# Reshaping an antibody Fv against a bacterial ABM domain-containing protein

Our target was a bacterial ABM domain-containing protein: MILVTGSAIARQDSIDEVRRLSLEHVQRSRAEPGCISHAVHVDCENPLKFVFIEQWADRAALLAHFAVPASRGFARALQALVSEPTTLEVYDAARMTGL

Our starting Fv, numbered sequentially along each chain (H: heavy, L: light, target residues unprefixed): VH: QVQLQESGAELVRPGASVKLSCKASGYTYTDYEMNWVKQRPGQGLEWIGNIVATYDTTNYNQKFKDKATLTVDKSSNTAYIQLSSPTSEDSAVYYCTRYVEKHDYWGQGTTLTVSA VL: DIQLTQSPALMSASPGEKVTMTCSASSSVFRVYWYQQKPRSSPKPWIYLVSNLVSGVPARFSGSGSGTSYSLTISSMEAEDAATYYCQQSLFLPATFGGGTKLELK

Predicted starting complex, target first:
């Protein structure tokens, strides 16, 4: 299972646009093959900070997601709306049992 | 069939602004991004920036932010790059590229020569 | 900015030899694209999403890698494979290219 975390810090004048585009993106992505979950959150301590948390079945599903034109277009548009570079971290992860 | 037709070679004097074009055919311009890439003679490739027509957004490589201006005319499916105050460092081949589904499609390149 | 370092910068191979060239990223990029460029021609897309061949690319080509380390392999060199090969990442902006590997026929 692949865990992805991402962040975007919106400019003050772009917060509503970032929210709108992020919701469209996560809702579209949930229908993709191998998407276990895809959600966007606002940081309670920084209302400009959007946090993406994603789970993908495998590496192939994530690579296919990166190739979706609408997903690429969203990522490009987001870069124009932030005050600093977006972040993306990808982990090979497994749910722990017996914890 | 995706095709990108770039404008013809340009010879300009230093400081004379120049505008290069890239006409797309095979689908609407508003659905995907258009990128511009610079290649100086005998050298590698540099990404200049993109325009994402669907979202009316542009992104620039910081190296080119004060040099290049990217625009699009959606009605003619034509993207433009305008180079301000060109110098000999701007002499290069300029490519437009467009991502369609799996990979980029490339124009044939426009050679810009900035004379001394 | 993410730097892509291609190795070697220049290499030669005889017909039939196996060729391997590498692309190393300064941080994880998760995917790369490969381009072939011959003199006086535009770069041609060659391999997309690490390992998928663009239509018309001969089956002797393959791509592999993950994280920061990627490679392009030719299982058996042919004369037409002499070219410069570039890797690219475009997940993070600015999009960046490697410096290229020039492959010559020995």
């Amino acid at each position: 299972m692949i865990l992805v975390t991402g962040s975007a810090i919106a400019r003050q004048d772009s917060i509503d646009e970032v929210r709108r585009l992020s919701l469209e993106h996560v809702q579209r992505s949930r229908a993709e093959p191998g998407c276990i979950s895809h959600a966007v959150h606002v940081d309670c301590e920084n209302p400009l900070k959007f946090v993406f948390i994603e789970q993908w079945a495998d590496r192939a599903a994530l690579l296919a997601h990166f190739a979706v034109p609408a997903s690429r277009g969203f990522a490009r548009a987001l870069q124009a709306l932030v005050s600093e570079p977006t972040t993306l971290e990808v982990y090979d992860a497994a749910r722990m049992t017996g914890l | 069939q995706v095709q990108l037709q770039e404008s013809g070679a340009e010879l300009v004097r230093p400081g004379a602004s120049v505008k290069l074009s890239c006409k797309a055919s095979g689908y609407t311009y508003t659905d995907y991004e258009m990128n511009w890439v610079k290649q100086r003679p005998g050298q590698g490739l540099e990404w200049i920036g993109n325009i994402v027509a669907t979202y009316d957004t542009t992104n620039y490589n910081q190296k080119f932010k004060d040099k290049a201006t990217l625009t699009v005319d959606k009605s003619s499916n034509t993207a433009y790059i305008q180079l301000s105050s060109p110098t000999s460092e701007d002499s290069a081949v300029y490519y437009c590229t467009r991502y369609v589904e799996k990979h980029d499609y490339w124009g044939q390149g426009t050679t810009l020569t900035v004379s001394a | 900015d993410i730097q892509l370092t291609q190795s070697p910068a220049l290499m030669s191979a005889s017909p039939g030899e196996k060729v391997t060239m590498t692309c190393s990223a300064s941080s994880s990029v998760f995917r790369v694209y490969w381009y072939q460029q011959k003199p006086r021609s535009s770069p041609k897309p060659w391999i997309y999403l690490v390992s998928n061949l663009v239509s018309g690319v001969p089956a002797r080509f393959s791509g592999s890698g993950s994280g920061t380390s990627y490679s392009l392999t030719i299982s058996s060199m042919e004369a037409e494979d002499a070219a410069t090969y570039y890797c690219q990442q475009s997940l993070f902006l600015p999009a960046t290219f490697g410096g290229g590997t020039k492959l010559e026929l020995k």

Every structure and binding effect here was predicted by computer, not measured at the bench.

## Round 1: L:S90D

The binder bearing L:S90D was predicted to engage the target more tightly than the starting design. In CDR-L3, the serine had hydrogen-bonded to R72. Aspartate formed salt bridges with R72 and R76 and kept the backbone hydrogen bond to R76. Pairing a negative charge with these arginines probably outweighed the contacts lost elsewhere, H:Y99 with P69 and L:F30 with L88. We carried this swap forward.

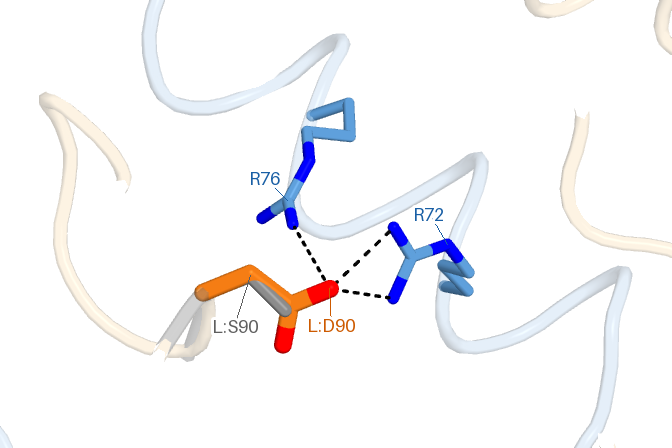
L:S90D beside R72 and R76, with the old side chain gray, the new one orange and target residues blue. Only one of the repeated predictions is pictured each time, with dashes for its possible hydrogen bonds; the text follows the consensus of the predictions, so the two can differ.

## Round 2: H:E101D

In silico, H:E101D left affinity about where it was. Long or short, this CDR-H3 acid only grazed A67 and P69, which offered it no charged partner. L:F30 regained L88, but the best design so far stayed in place.

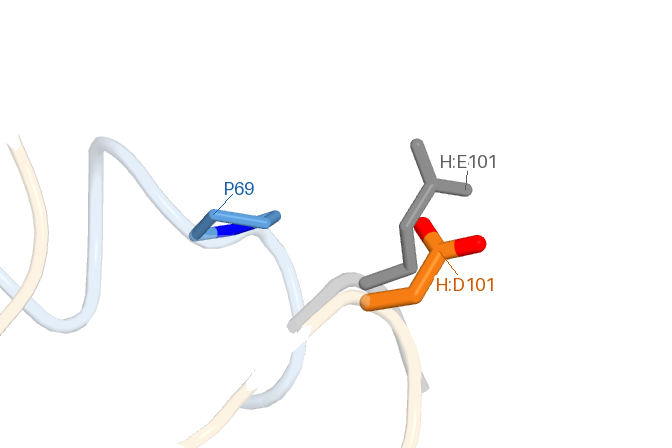
H:E101D near P69.

## Round 3: H:N50E

The H:N50E variant's predicted binding paralleled the best design so far, and we left it behind. The CDR-H2 asparagine had hardly reached R76, whereas glutamate lay against it and formed a salt bridge. Elsewhere, L:F30 regained L88 and L:R31 stopped nestling against F66.

Why no gain? R76 was already paired with H:E33 and L:D90, so perhaps another acid had little to add.

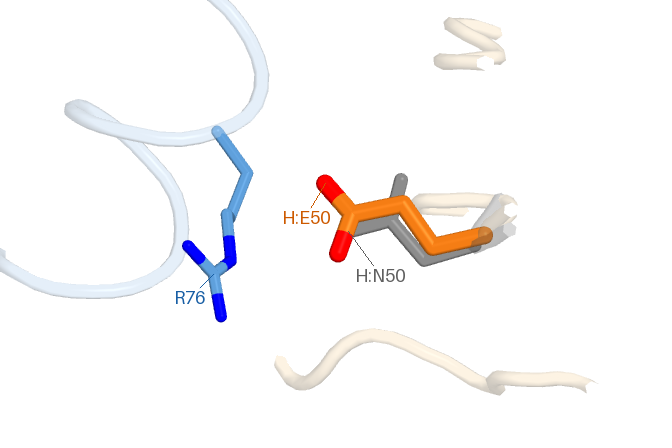
H:N50E beside R76.

## Round 4: H:T57V

With H:T57V, the binder was expected to hold the target about as tightly as the best design so far. Threonine and valine are similar in shape, and both rested on A77 and A80 from CDR-H2, so the hydroxyl seemed dispensable. L:F30 again picked up L88. We kept threonine.

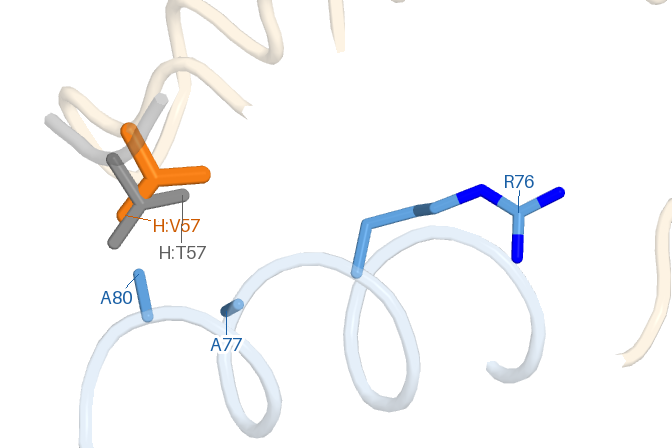
H:T57V with R76, A77 and A80.

## Round 5: L:F30V

By calculation, L:F30V did little to affinity. The CDR-L1 phenylalanine had leaned on V90, and valine reached both V90 and F66. Meanwhile, H:N59 settled against A80 and L:L91 lost L88. A smaller hydrophobic side chain apparently served just as well, and the swap was not kept.

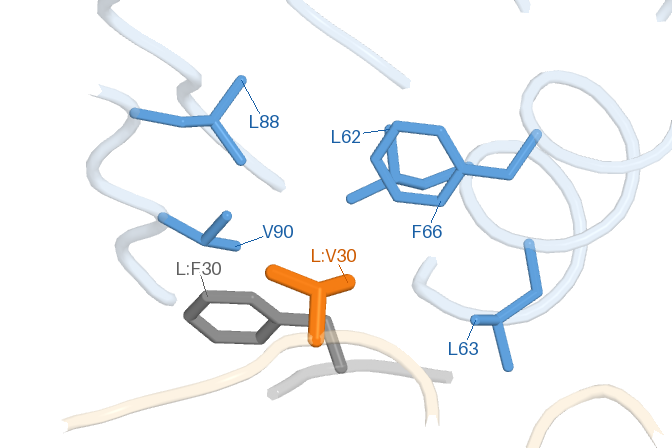
L:F30V among L62, L63, F66, L88 and V90.

## Round 6: H:E33K

The H:E33K variant's modelled binding fell far below that of the best design so far. In CDR-H1, the glutamate had made salt bridges with R72 and R76 while lying against R76. With lysine, the complex could not be placed reliably, so we had no new contacts to read. Most likely, reversing the charge turned attraction to the arginines into repulsion. Glutamate stayed.

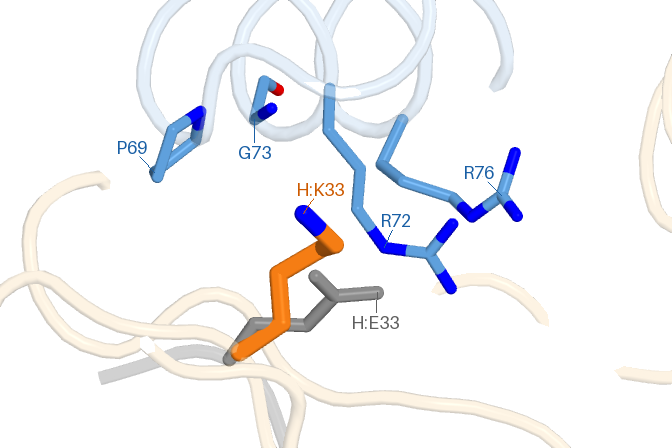
H:E33K with P69, R72, G73 and R76, the variant overlaid on the earlier design's pose.

## Round 7: L:F30Y

The binder carrying L:F30Y was predicted to grip the target more tightly than the best design so far. Where phenylalanine had met V90, tyrosine covered L88 and V90 and hydrogen-bonded to the V90 backbone, although L:L91 lost L88.

Remember that valine here had made little difference. Tyrosine's advantage plausibly came from combining a ring for the nonpolar side chains with a hydroxyl for the strand's backbone. It joined L:S90D in the design.

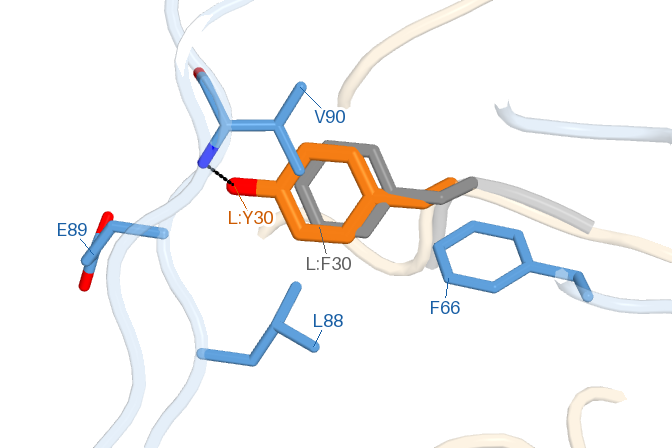
L:F30Y with F66, L88, E89 and V90.

## Round 8: H:Y29T

In silico, H:Y29T made no real difference to affinity. Neither residue kept up any contact with the target from this CDR-H1 position, which probably explains why losing the ring mattered so little. We retained tyrosine.

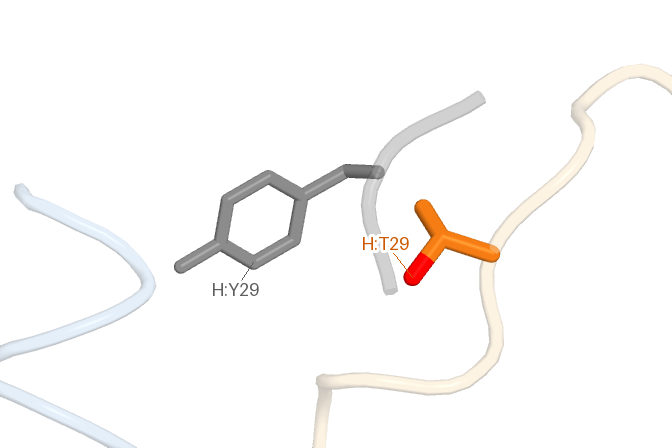
H:Y29T, with the old binder overlaid on the new pose and no target residue near enough to draw.

## Round 9: H:E101D

On this background, the H:E101D variant's computed binding matched the best design so far. As before, both acids merely brushed A67 and P69, and the swap was dropped.

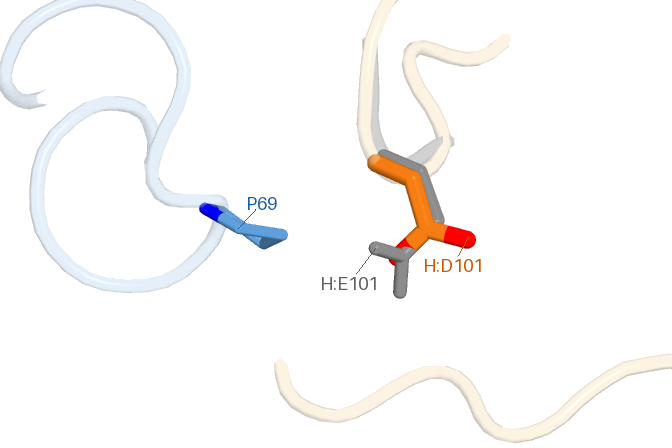
H:E101D close to P69.

## Round 10: L:L93W

With L:L93W, the binder was predicted to engage the target far less tightly than the best design so far. The CDR-L3 leucine had fitted against R76 and Q79. Tryptophan kept only Q79, and H:V52 lost R76 too.

There were gains, as H:Y99 hydrogen-bonded to the A67 backbone and H:D104 formed a salt bridge with R72. But the bulky ring seems to have disturbed the fit around R76 more than these could repay. Leucine stayed.

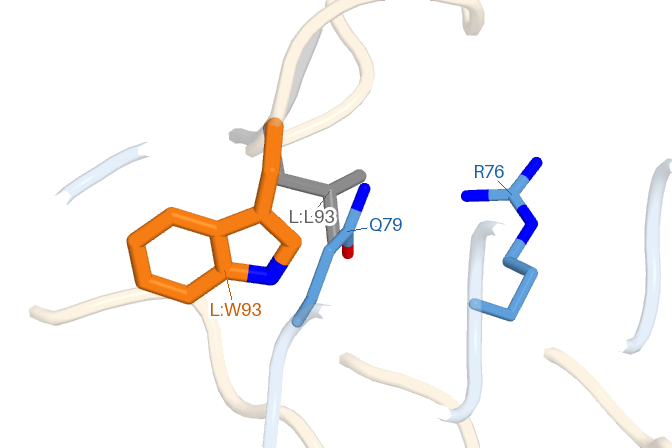
L:L93W beside R76 and Q79.

## Round 11: L:R31N

In the calculations, L:R31N raised affinity for the target. The CDR-L1 arginine had lain against F66 and hydrogen-bonded to its backbone, but it also brought positive charge close to R72 and R76. Neutral asparagine gave up F66 and settled against L63, which L:L49 now reached as well.

Relief from repulsion, perhaps helped by the new fit at L63, was apparently worth more than the lost hydrogen bond. We carried this swap forward.

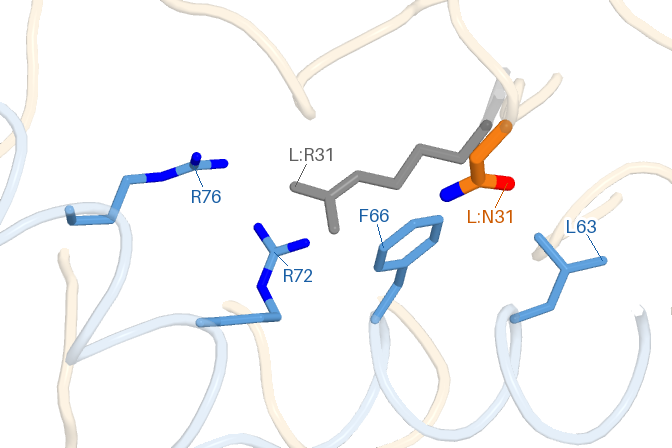
L:R31N with L63, F66, R72 and R76.

## Round 12: H:T57V

Here the H:T57V variant's predicted binding ran level with the best design so far. Valine again sat on A77 and A80 just as threonine did, and it was not adopted.

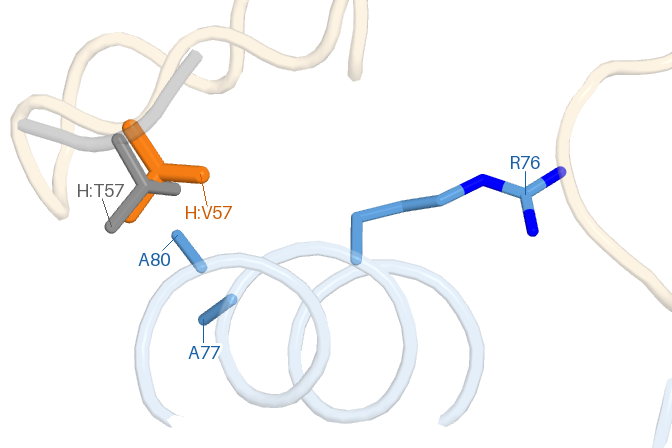
H:T57V next to R76, A77 and A80.

## Round 13: H:Y32N

The binder bearing H:Y32N was expected to bind about as tightly as the best design so far. The CDR-H1 tyrosine had covered P69 and G73, while asparagine made no lasting contact. That suggests the ring contributed less than its position implied, though the contacts don't tell us why. Tyrosine remained.

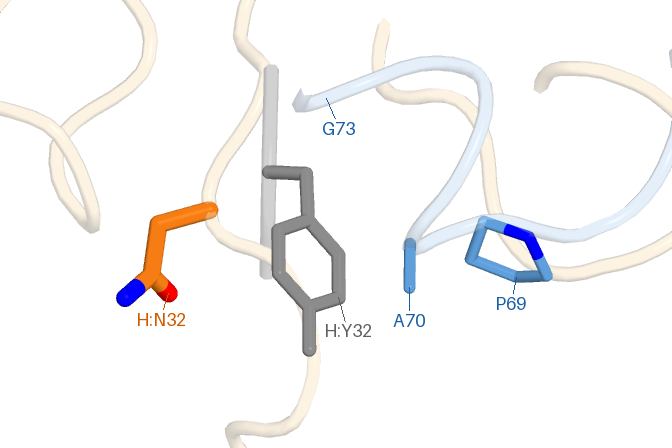
H:Y32N with P69, A70 and G73.

## Round 14: H:N59S

In silico, H:N59S left affinity roughly unchanged. The CDR-H2 asparagine had hydrogen-bonded to the R76 backbone, and the shorter serine only skimmed R76, Q79 and A80. That bond may have been worth little, since water can satisfy such groups too. We kept asparagine.

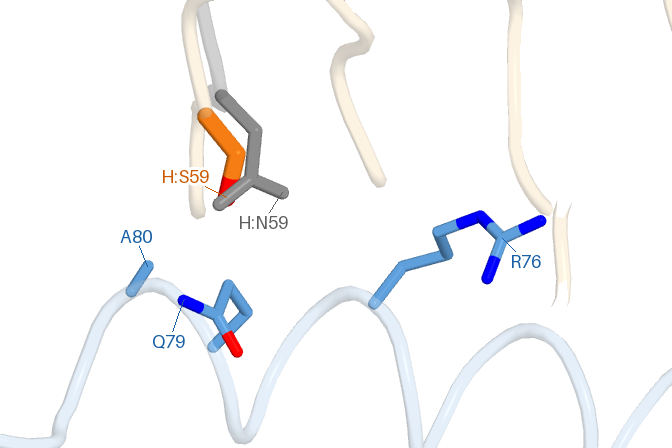
H:N59S near R76, Q79 and A80.

## Round 15: H:E101G

The H:E101G variant's modelled binding was on a par with the best design so far. Glycine, like glutamate, had only glancing contact with A67 and P69. Taken with the aspartate results, this suggested that neither length nor charge mattered much here. The design stayed as it was.

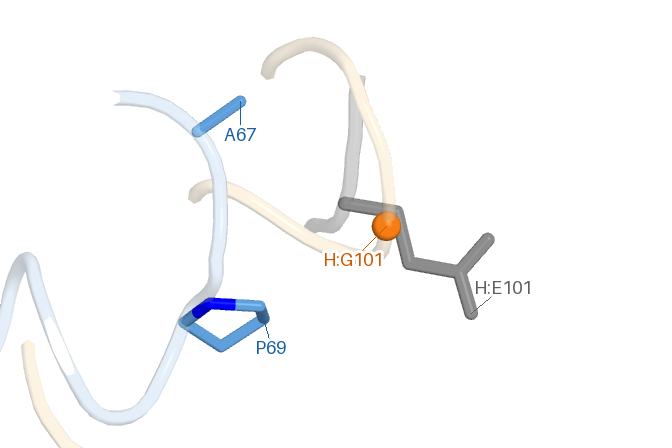
H:E101G near A67 and P69.

## Round 16: H:Y99F

With H:Y99F, the binder was predicted to hold on about as tightly as the best design so far. Both rings rested against A67 and R72 from CDR-H3. Unlike at L:Y30, the hydroxyl had no hydrogen bond to the target in this design, which may be why it was not missed. The swap was not kept.

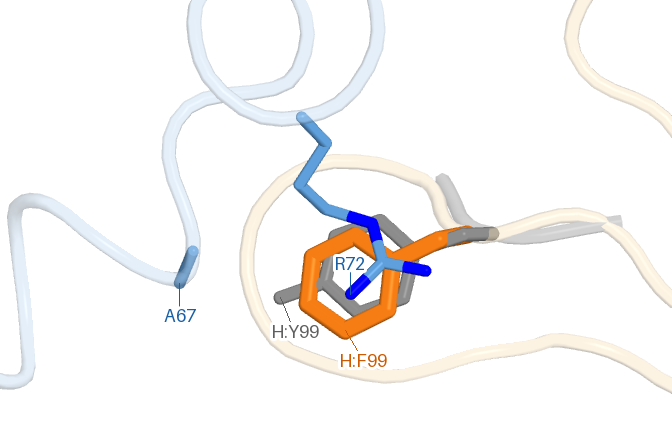
H:Y99F against A67 and R72.

## Round 17: H:N59L

By calculation, H:N59L had little effect on affinity. Leucine traded the hydrogen bond to the R76 backbone for contact with Q79. Since serine had also been tolerated, this position seemed to have no strong preference, and asparagine stayed.

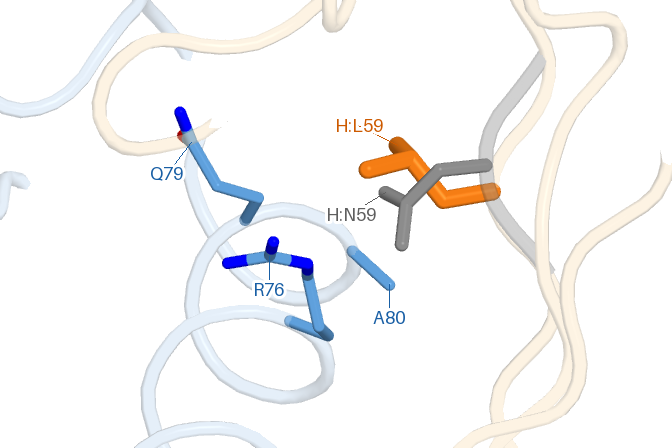
H:N59L with R76, Q79 and A80.

## The resulting design

The best design overall combined L:S90D, L:F30Y and L:R31N. Its predicted binding was far better than the starting design's, and its interface was modelled with confidence.

Here is its sequence: VH: QVQLQESGAELVRPGASVKLSCKASGYTYTDYEMNWVKQRPGQGLEWIGNIVATYDTTNYNQKFKDKATLTVDKSSNTAYIQLSSPTSEDSAVYYCTRYVEKHDYWGQGTTLTVSA VL: DIQLTQSPALMSASPGEKVTMTCSASSSVYNVYWYQQKPRSSPKPWIYLVSNLVSGVPARFSGSGSGTSYSLTISSMEAEDAATYYCQQDLFLPATFGGGTKLELK

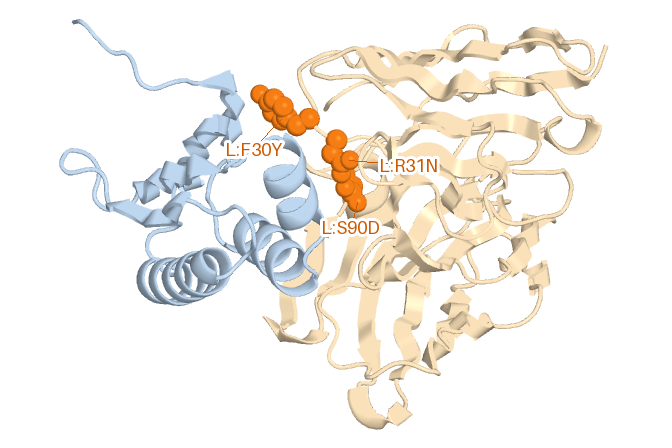
The whole final complex, with the target pale blue, the binder pale orange and side chains that differ from the start as orange spheres.

## What this target wants

So what did the predictions favor? Above all, they favored negative charge facing the target's helical R72 and R76, supplied by H:E33 and L:D90, with neutral asparagine nearby at L:N31. On the strand, they favored tyrosine at L:Y30, covering L88 and V90 while hydrogen-bonding to the backbone. Against R76 and Q79, they preferred the moderate size of L:L93.

Around these, H:Y55 met L21, G73 and A77, L:L49 met L63 and A67, L:L91 met F66, and L:F92 met L88, though none of them was varied. Either ring served at H:Y99, as did threonine or valine at H:T57, and H:Y29, H:Y32, H:N59 and H:E101 tolerated the swaps tried.

The predictions argued against positive charge near the arginine pair and against a bulky ring in place of L:L93. Nor did they reward a further acid at H:N50, where R76 already had its partners.